The target is a Mor transcription activator family protein from Enterobacterales, or possibly one domain of it. The site lies mostly on helices and loops and mixes hydrophobic side chains with polar and positively charged ones.

Target sequence: MANVETEERQENLEEWFELFSGLPLRHSERETRLISFCEKNRVSIMSVMPWIASEFAEHGGFSGLFHFIHLHGGRKIYMPKEAGKFYQIYGINIPQNKYNRIYKKIDSSGYLDTPSNWGVFIAIRRAAMQVAMKEDIPAKLLTQTFGITMRSIRLIKSRNACL

The starting design is an 84-residue minibinder: MPPTDEDLDRLFDYYHTEILSGSKAFAYLRGFLRRHGLTSGELLARLAARRAAHPEFDSRALAYYIRHDFAEREEREEREEREQ

Co-folded model of the target and the binder:
Amino acid sequence: MANVETEERQENLEEWFELFSGLPLRHSERETRLISFCEKNRVSIMSVMPWIASEFAEHGGFSGLFHFIHLHGGRKIYMPKEAGKFYQIYGINIPQNKYNRIYKKIDSSGYLDTPSNWGVFIAIRRAAMQVAMKEDIPAKLLTQTFGITMRSIRLIKSRNACL
Amino acid sequence: MPPTDEDLDRLFDYYHTEILSGSKAFAYLRGFLRRHGLTSGELLARLAARRAAHPEFDSRALAYYIRHDFAEREEREEREEREQ
């Protein structure tokens, strides 16, 4: 029993090392696998992401979110009043009533500050790291798996403890 | 004026621990470059050198952001300023 769980954990970490070694190229097999990972772990990832990225993923899936951030992310965008026009421009089909609620939350100028590829990637990696930390994976292995420093792990753990 | 290794490590940690909006990510990096008098290319070279010496500072994802997202936004904002 314990050996099977340890082997599954090691296989997951090896997969995660490959997935999180850097941002995937658009339309790559690694991007496809990362999208699949995100859909498999939706709840955990959406709990960590910026609110607007979660809204986009809710309505367009992680495939739609990644498409959006590749083309338009990391900049301010104009949000039209009509959800249909937003869909035409940005490719995420949000029902008008939900869209109206999002629209009320943005800056009075009508512009939305969008997440970058970087911000979304780090949120996804943060969710995977939280799973690994709950399983008591040694910090040294976390640094190797996720390509981060011990200082970064300590900062993340300290922030979580205060929550 | 050039960044120390500690300055590079702080930059790395900030980008790898904070979940940043596009505007915050852009502003922080632009401020870092201005404070240290660097181009984005010079920063990329220094991050690569730091990673070579200390593989746990895997800056490849940050380097992608710098080359693609940051540089594009910086160029657009400079163009918009000229077109006033």
């Amino acid at each position: 029993m314990a050996n099977v769980e340890t082997e599954e954990r090691q296989e997951n970490l090896e997969e995660w090392f490959e997935l999180f070694s850097g941002l995937p190229l658009r339309h790559s097999e690694r991007e496809t696998r990362l999208i699949s990972f995100c859909e498999k772990n939706r709840v955990s990832i959406m709990s960590v992401m910026p609110w607007i990225a979660s809204e986009f993923a809710e309505h367009g899936g992680f495939s739609g979110l990644f498409h959006f951030i590749h083309l338009h992310g990391g900049r301010k965008i104009y949000m039209p009043k009509e959800a249909g026009k937003f869909y035409q421009i940005y490719g995420i089909n949000i029902p008008q009533n939900k869209y109206n609620r999002i629209y009320k939350k943005i800056d009075s100028s009508g512009y939305l500050d969008t997440p970058s590829n970087w911000g979304v990637f780090i949120a996804i990696r943060r969710a995977a790291m939280q799973v690994a930390m709950k399983e008591d994976i040694p910090a040294k292995l976390l640094t190797q798996t996720f390509g981060i420093t011990m200082r970064s792990i300590r900062l993340i753990k300290s922030r979580n403890a205060c929550l | 004026m050039p960044p120390t290794d500690e300055d590079l490590d702080r930059l790395f940690d900030y980008y790898h621990t904070e979940i940043l909006s596009g505007s915050k990510a852009f502003a922080y990096l632009r401020g870092f470059l201005r404070r240290h008098g660097l181009t984005s290319g010079e920063l990329l070279a220094r991050l690569a050198a730091r990673r070579a010496a200390h593989p746990e500072f895997d800056s490849r994802a940050l380097a992608y952001y710098i080359r693609h997202d940051f540089a594009e936004r910086e160029e657009r904002e400079e163009r918009e300023e000229r077109e006033q």

Every structure and every effect on binding described here is computed, not measured. The starting design cannot be placed reliably on the target, so its contacts are unknown.

Problem: Step 1 makes H16R/T17V/S23A, changing two polar residues in binder helix 1 and a serine in helix 2. How does it fare?

Solution: The trio is predicted to impair binding and is dropped. With no dependable pose, no single mutation can be blamed.

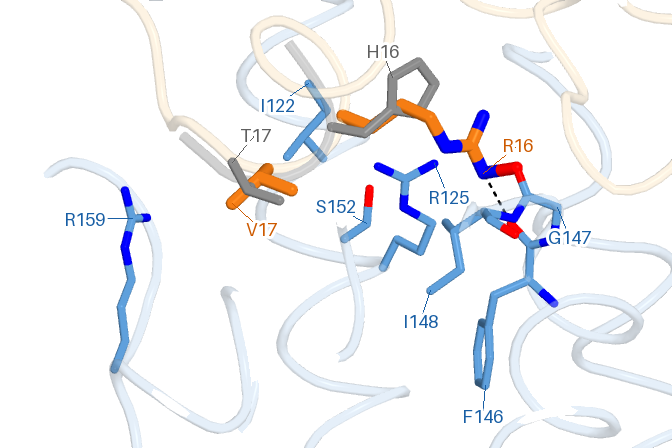
H16R and T17V, with old side chains in gray, new ones in orange, and target residues including Ile122, Arg125 and Ser152 in blue. Each close-up shows one of several predicted models, with close polar atoms joined by dashes; the discussion ignores those that don't recur across predictions.

Problem: Step 2, I19P/D69N/E72Q, puts proline in a binder loop and neutralizes two acids in helix 4. What follows?

Solution: The variant underperforms in silico. Proline restricts the backbone and the amides remove charge, but the model is too uncertain to show which matters.

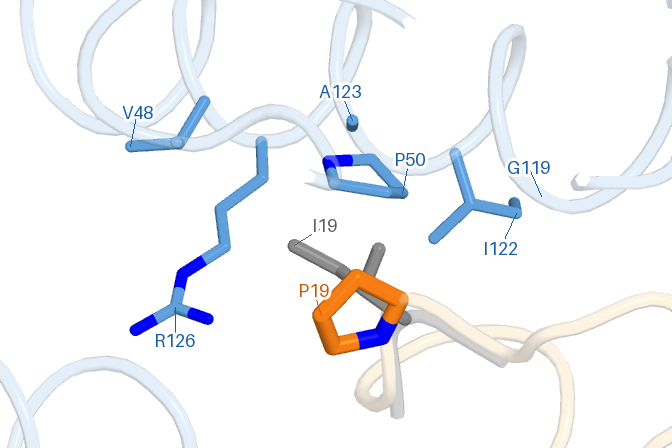
I19P with target Pro50, Gly119 and Ala123.

Problem: In step 3, L62I moves a side-chain branch closer to the backbone of binder helix 4. Does it matter?

Solution: Predicted binding is about the same, perhaps because size and hydrophobicity are preserved. The pose stays unresolved, and the binder keeps Leu62.

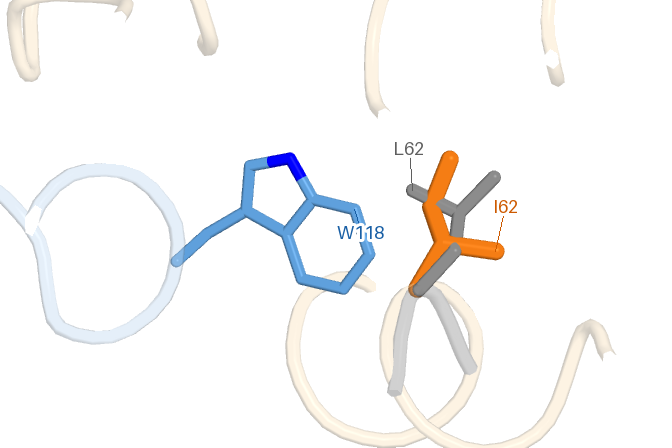
L62I with target Trp118.

Problem: Step 4, G22R/A61V/R76Y, enlarges small residues in binder helices 2 and 4 and trades a helix 4 arginine for tyrosine. What is the effect?

Solution: The set is predicted to diminish binding. No reliable contacts are available to explain why.

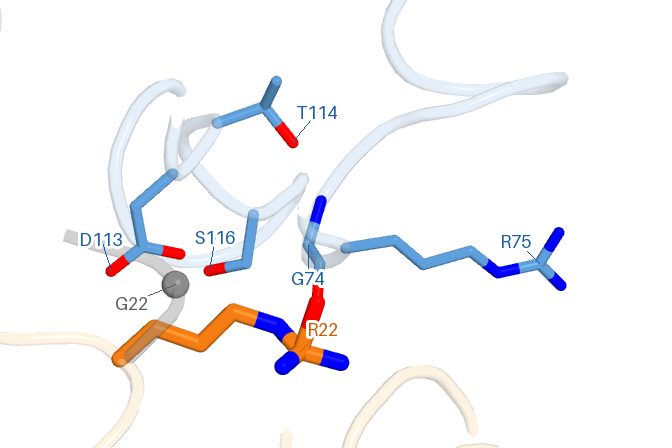
G22R with target Arg75, Asp113 and Ser116.

Problem: What happens in step 5, when E18Y makes an acidic binder loop residue aromatic?

Solution: This is predicted to impair binding. An acid may suit the arginine-rich site better, though the binder's placement remains uncertain.

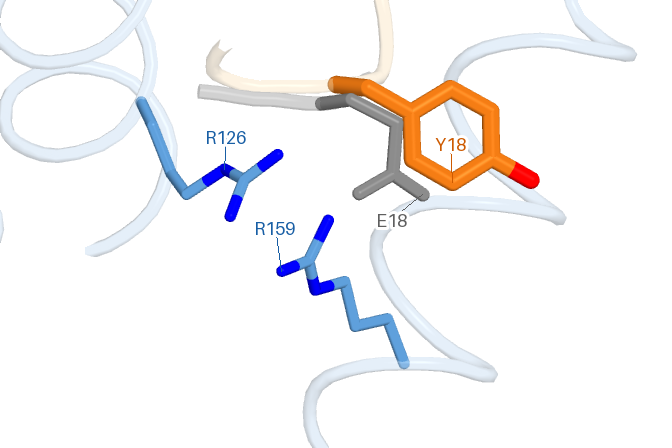
E18Y with target Arg126 and Arg159.

Problem: Step 6, D13W/H16W/R76Q, adds two tryptophans to binder helix 1 and removes a charge from helix 4. How does it compare?

Solution: In silico, it underperforms the starting design. The large rings may be hard to accommodate, but there is no trustworthy pose to check.

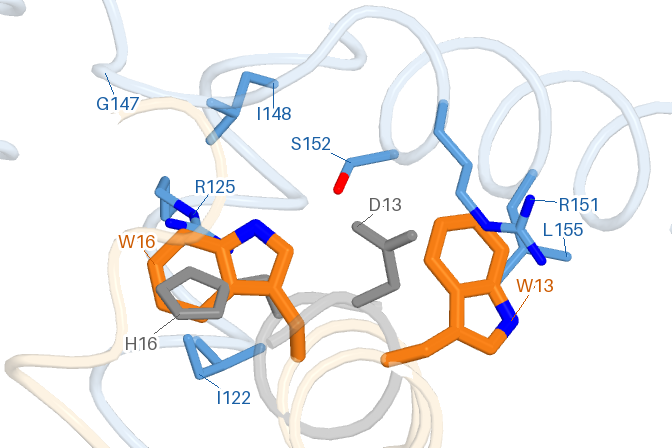
D13W and H16W with target Arg125, Ile148 and Arg151.

Problem: Step 7 replaces the binder's loop isoleucine with a small polar residue, I19S. What results?

Solution: The swap is predicted to diminish binding. Contacts are unknown, but a need for hydrophobic bulk here would fit both this result and the proline variant.

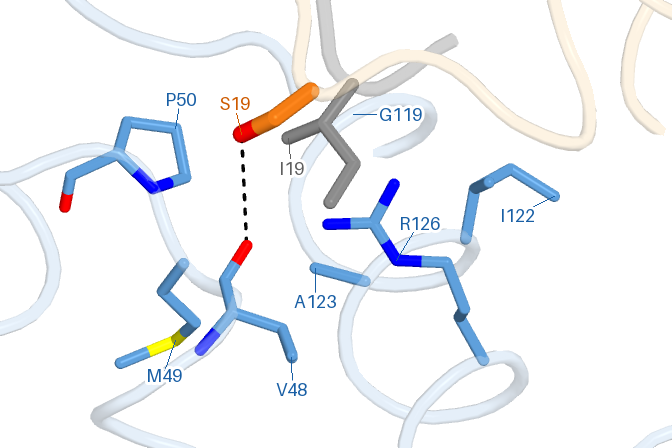
I19S with target Val48, Pro50 and Ile122.

Problem: Step 8 isolates H16W in binder helix 1. What does it do alone?

Solution: It underperforms in silico, still without a settled pose. Tryptophan may be too large, or may lack histidine's hydrogen-bonding geometry.

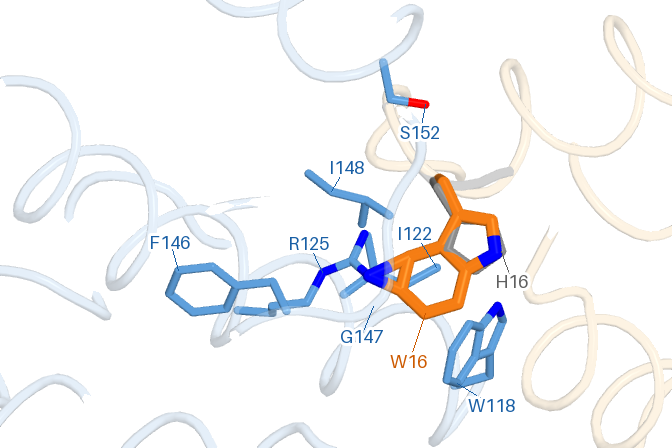
H16W with target Trp118, Arg125 and Ile148.

Problem: Step 9, R10M/D13A/R60M, turns charged residues in binder helices 1 and 4 nonpolar. Which way does the prediction move?

Solution: Together they are predicted to impair binding. Lost polar interactions are a possible cause, though no contacts confirm this.

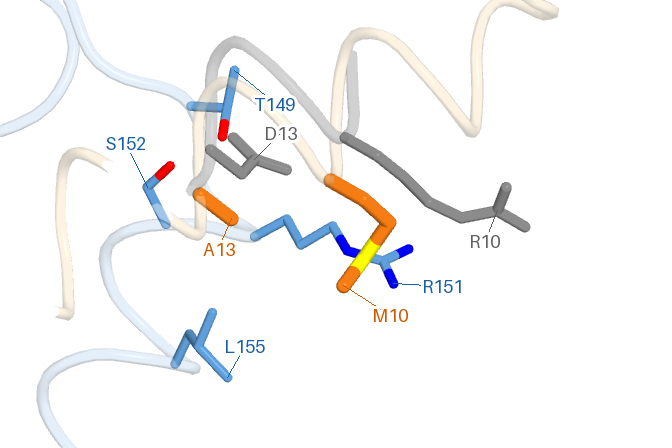
R10M and D13A with target Thr149, Arg151 and Ser152.

Problem: How does D13W in binder helix 1 behave by itself, in step 10?

Solution: It is predicted to diminish binding. The pose is undefined, but every variant lacking binder Asp13 has fallen behind, suggesting that a small acid suits this position.

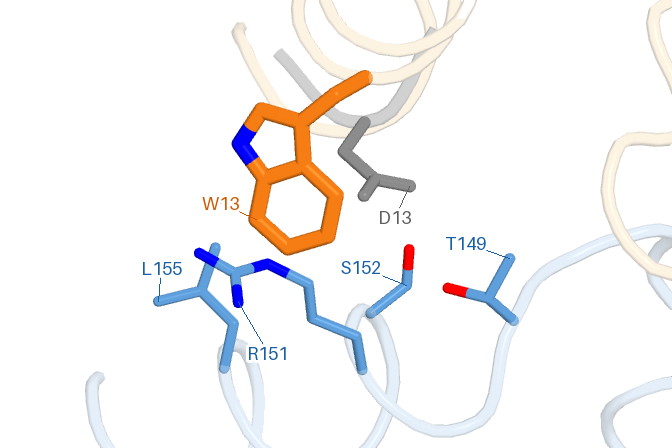
D13W with target Arg151, Ser152 and Leu155.

Problem: Step 11 adds a negative charge to binder helix 2 with S23D. What is the outcome?

Solution: Predicted binding is essentially unchanged, and no clear pose emerges to say why. The starting design remains the best design so far.

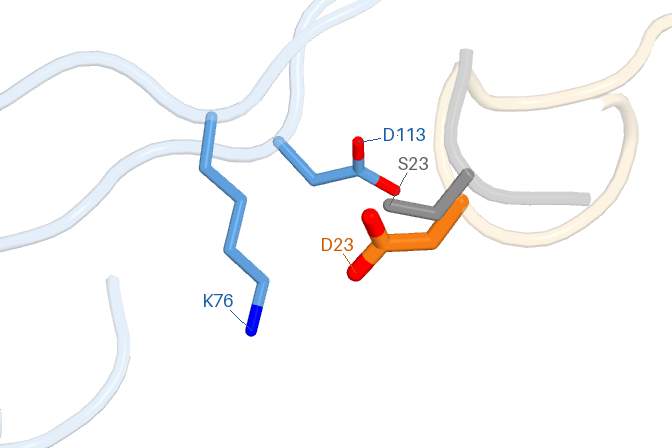
S23D with target Lys76 and Asp113.

Problem: Step 12, H16Y/D58Y/Y64D, puts tyrosines in binder helix 1 and a loop, and aspartate in helix 4. The old residues' contacts are unknown. How does it fare?

Solution: The combination is predicted to boost binding greatly and becomes the best design so far, now with a defined pose. Binder Tyr16 rests against target Trp118, Arg125 and Ile148, and its backbone hydrogen-bonds to that arginine. Binder Tyr58 lies against target Thr149, while binder Asp64 touches target Leu23 and hydrogen-bonds to its backbone.

A short carboxylate can accept a backbone hydrogen bond where a tyrosine might crowd, and an aromatic ring adds packing surface to the loop. Either could help, but this step does not separate the three mutations.

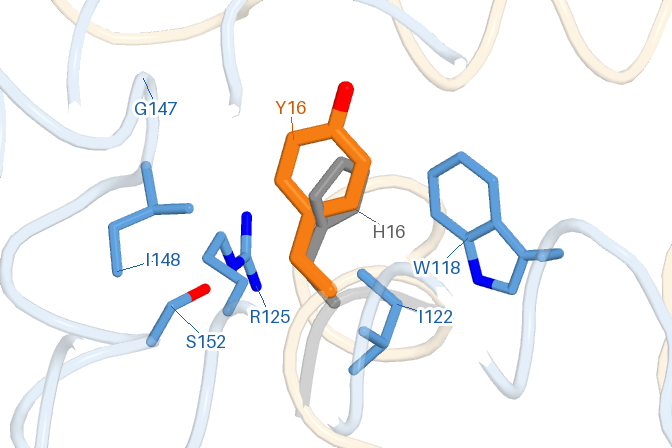
H16Y with target Trp118, Arg125 and Ile148.

Problem: Step 13 adds A61S/D69L/R73V in helix 4. Binder Ala61 nestles among target Gly22, Leu23, Trp118 and Phe121, and binder Asp69 grazes target Leu23 and Asn117. Binder Arg73 hydrogen-bonds to the backbone of target Gly74 and leans on target Arg75. What does replacing them do?

Solution: It is predicted to impair binding severely, and the pose becomes unreliable. A hydroxyl in a hydrophobic niche or the loss of the arginine's hydrogen bond could contribute. None of these mutations is kept.

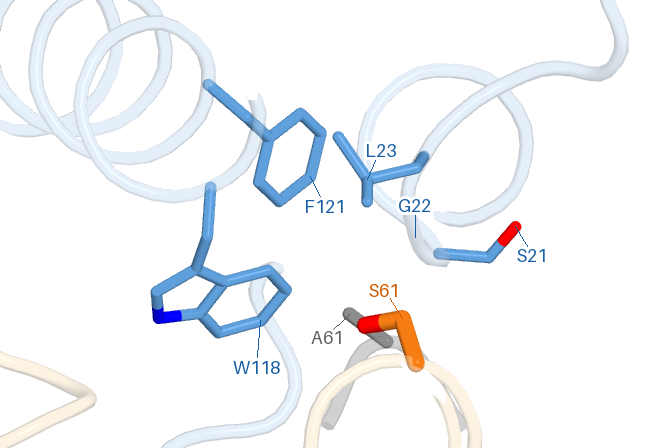
A61S with target Gly22, Leu23, Trp118 and Phe121.

Problem: Step 14 is L20P/D64Q/Y65T. The binder's loop residue Leu20 only brushes target Ser116 and Gly119. In helix 4, binder Asp64 bonds to the target's Leu23 backbone, and binder Tyr65 sits against target Trp118. What happens?

Solution: The variant underperforms by a wide margin in silico and can no longer be placed with confidence. Lost aromatic packing, an altered hydrogen bond and a constrained loop are all plausible causes.

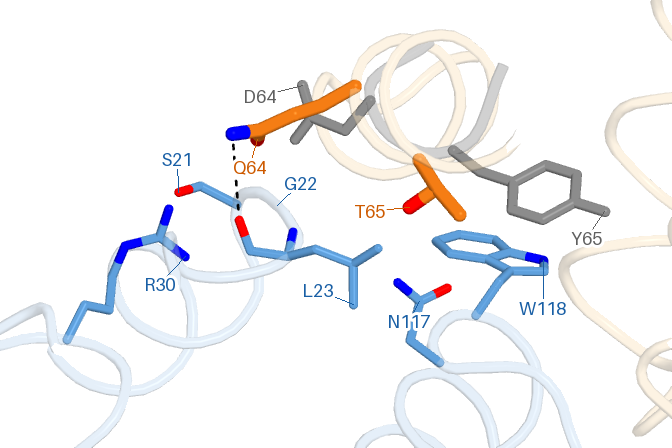
D64Q and Y65T with target Leu23, Asn117 and Trp118.

Problem: Step 15 applies Y16H to the step 12 design, restoring histidine in binder helix 1 where tyrosine contacts target Trp118, Arg125 and Ile148. How does the smaller ring compare?

Solution: Histidine is predicted to improve binding and is kept. It preserves the packing and the backbone hydrogen bond, and adds a side-chain hydrogen bond to target Arg125, as an unprotonated ring nitrogen can. That bond probably explains the gain, which comes even though binder Phe57 loses contact with target Thr143.

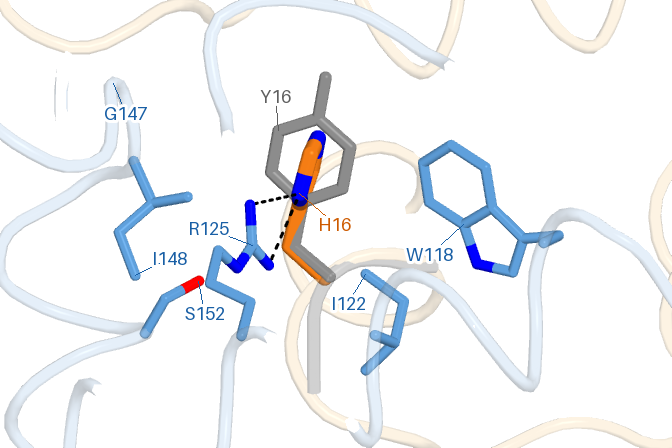
Y16H with target Trp118, Arg125 and Ile148.

The best design overall carries only D58Y/Y64D and far outperforms the start in silico: MPPTDEDLDRLFDYYHTEILSGSKAFAYLRGFLRRHGLTSGELLARLAARRAAHPEFYSRALADYIRHDFAEREEREEREEREQ

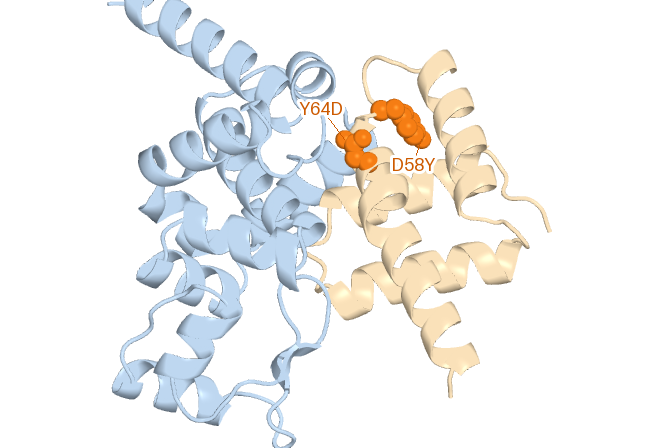
The final complex, with the target in pale blue, the binder in pale orange and the D58Y/Y64D side chains as orange spheres.

The predictions favor binder Tyr58 and Asp64 together, although their separate contributions are unknown. Both engage target loops in the final model: Tyr58 bonds backbone to backbone with target Gly147, and the Asp64 side chain bonds to the backbone of target Leu23. Around target Trp118, the favored binder offers a hydrophobic surface of small Ala61, aliphatic Leu62 (isoleucine was tolerated in the starting design) and aromatic Tyr15 and Tyr65.

In binder helix 1 and the following loop, the predictions favor histidine at 16 for target Arg125, and hydrophobic isoleucine at 19 against target Pro50, Gly119 and Ala123. They also favor acids at binder positions 13 and 18, which form salt bridges with target Arg151 and Arg159, respectively.

They argue against larger rings at binder position 16, aromatics in place of those acids, and a small polar residue at 19. Changes to binder Ala61, Asp64, Tyr65 and Arg73 also call for caution, though that evidence comes only from combined mutations.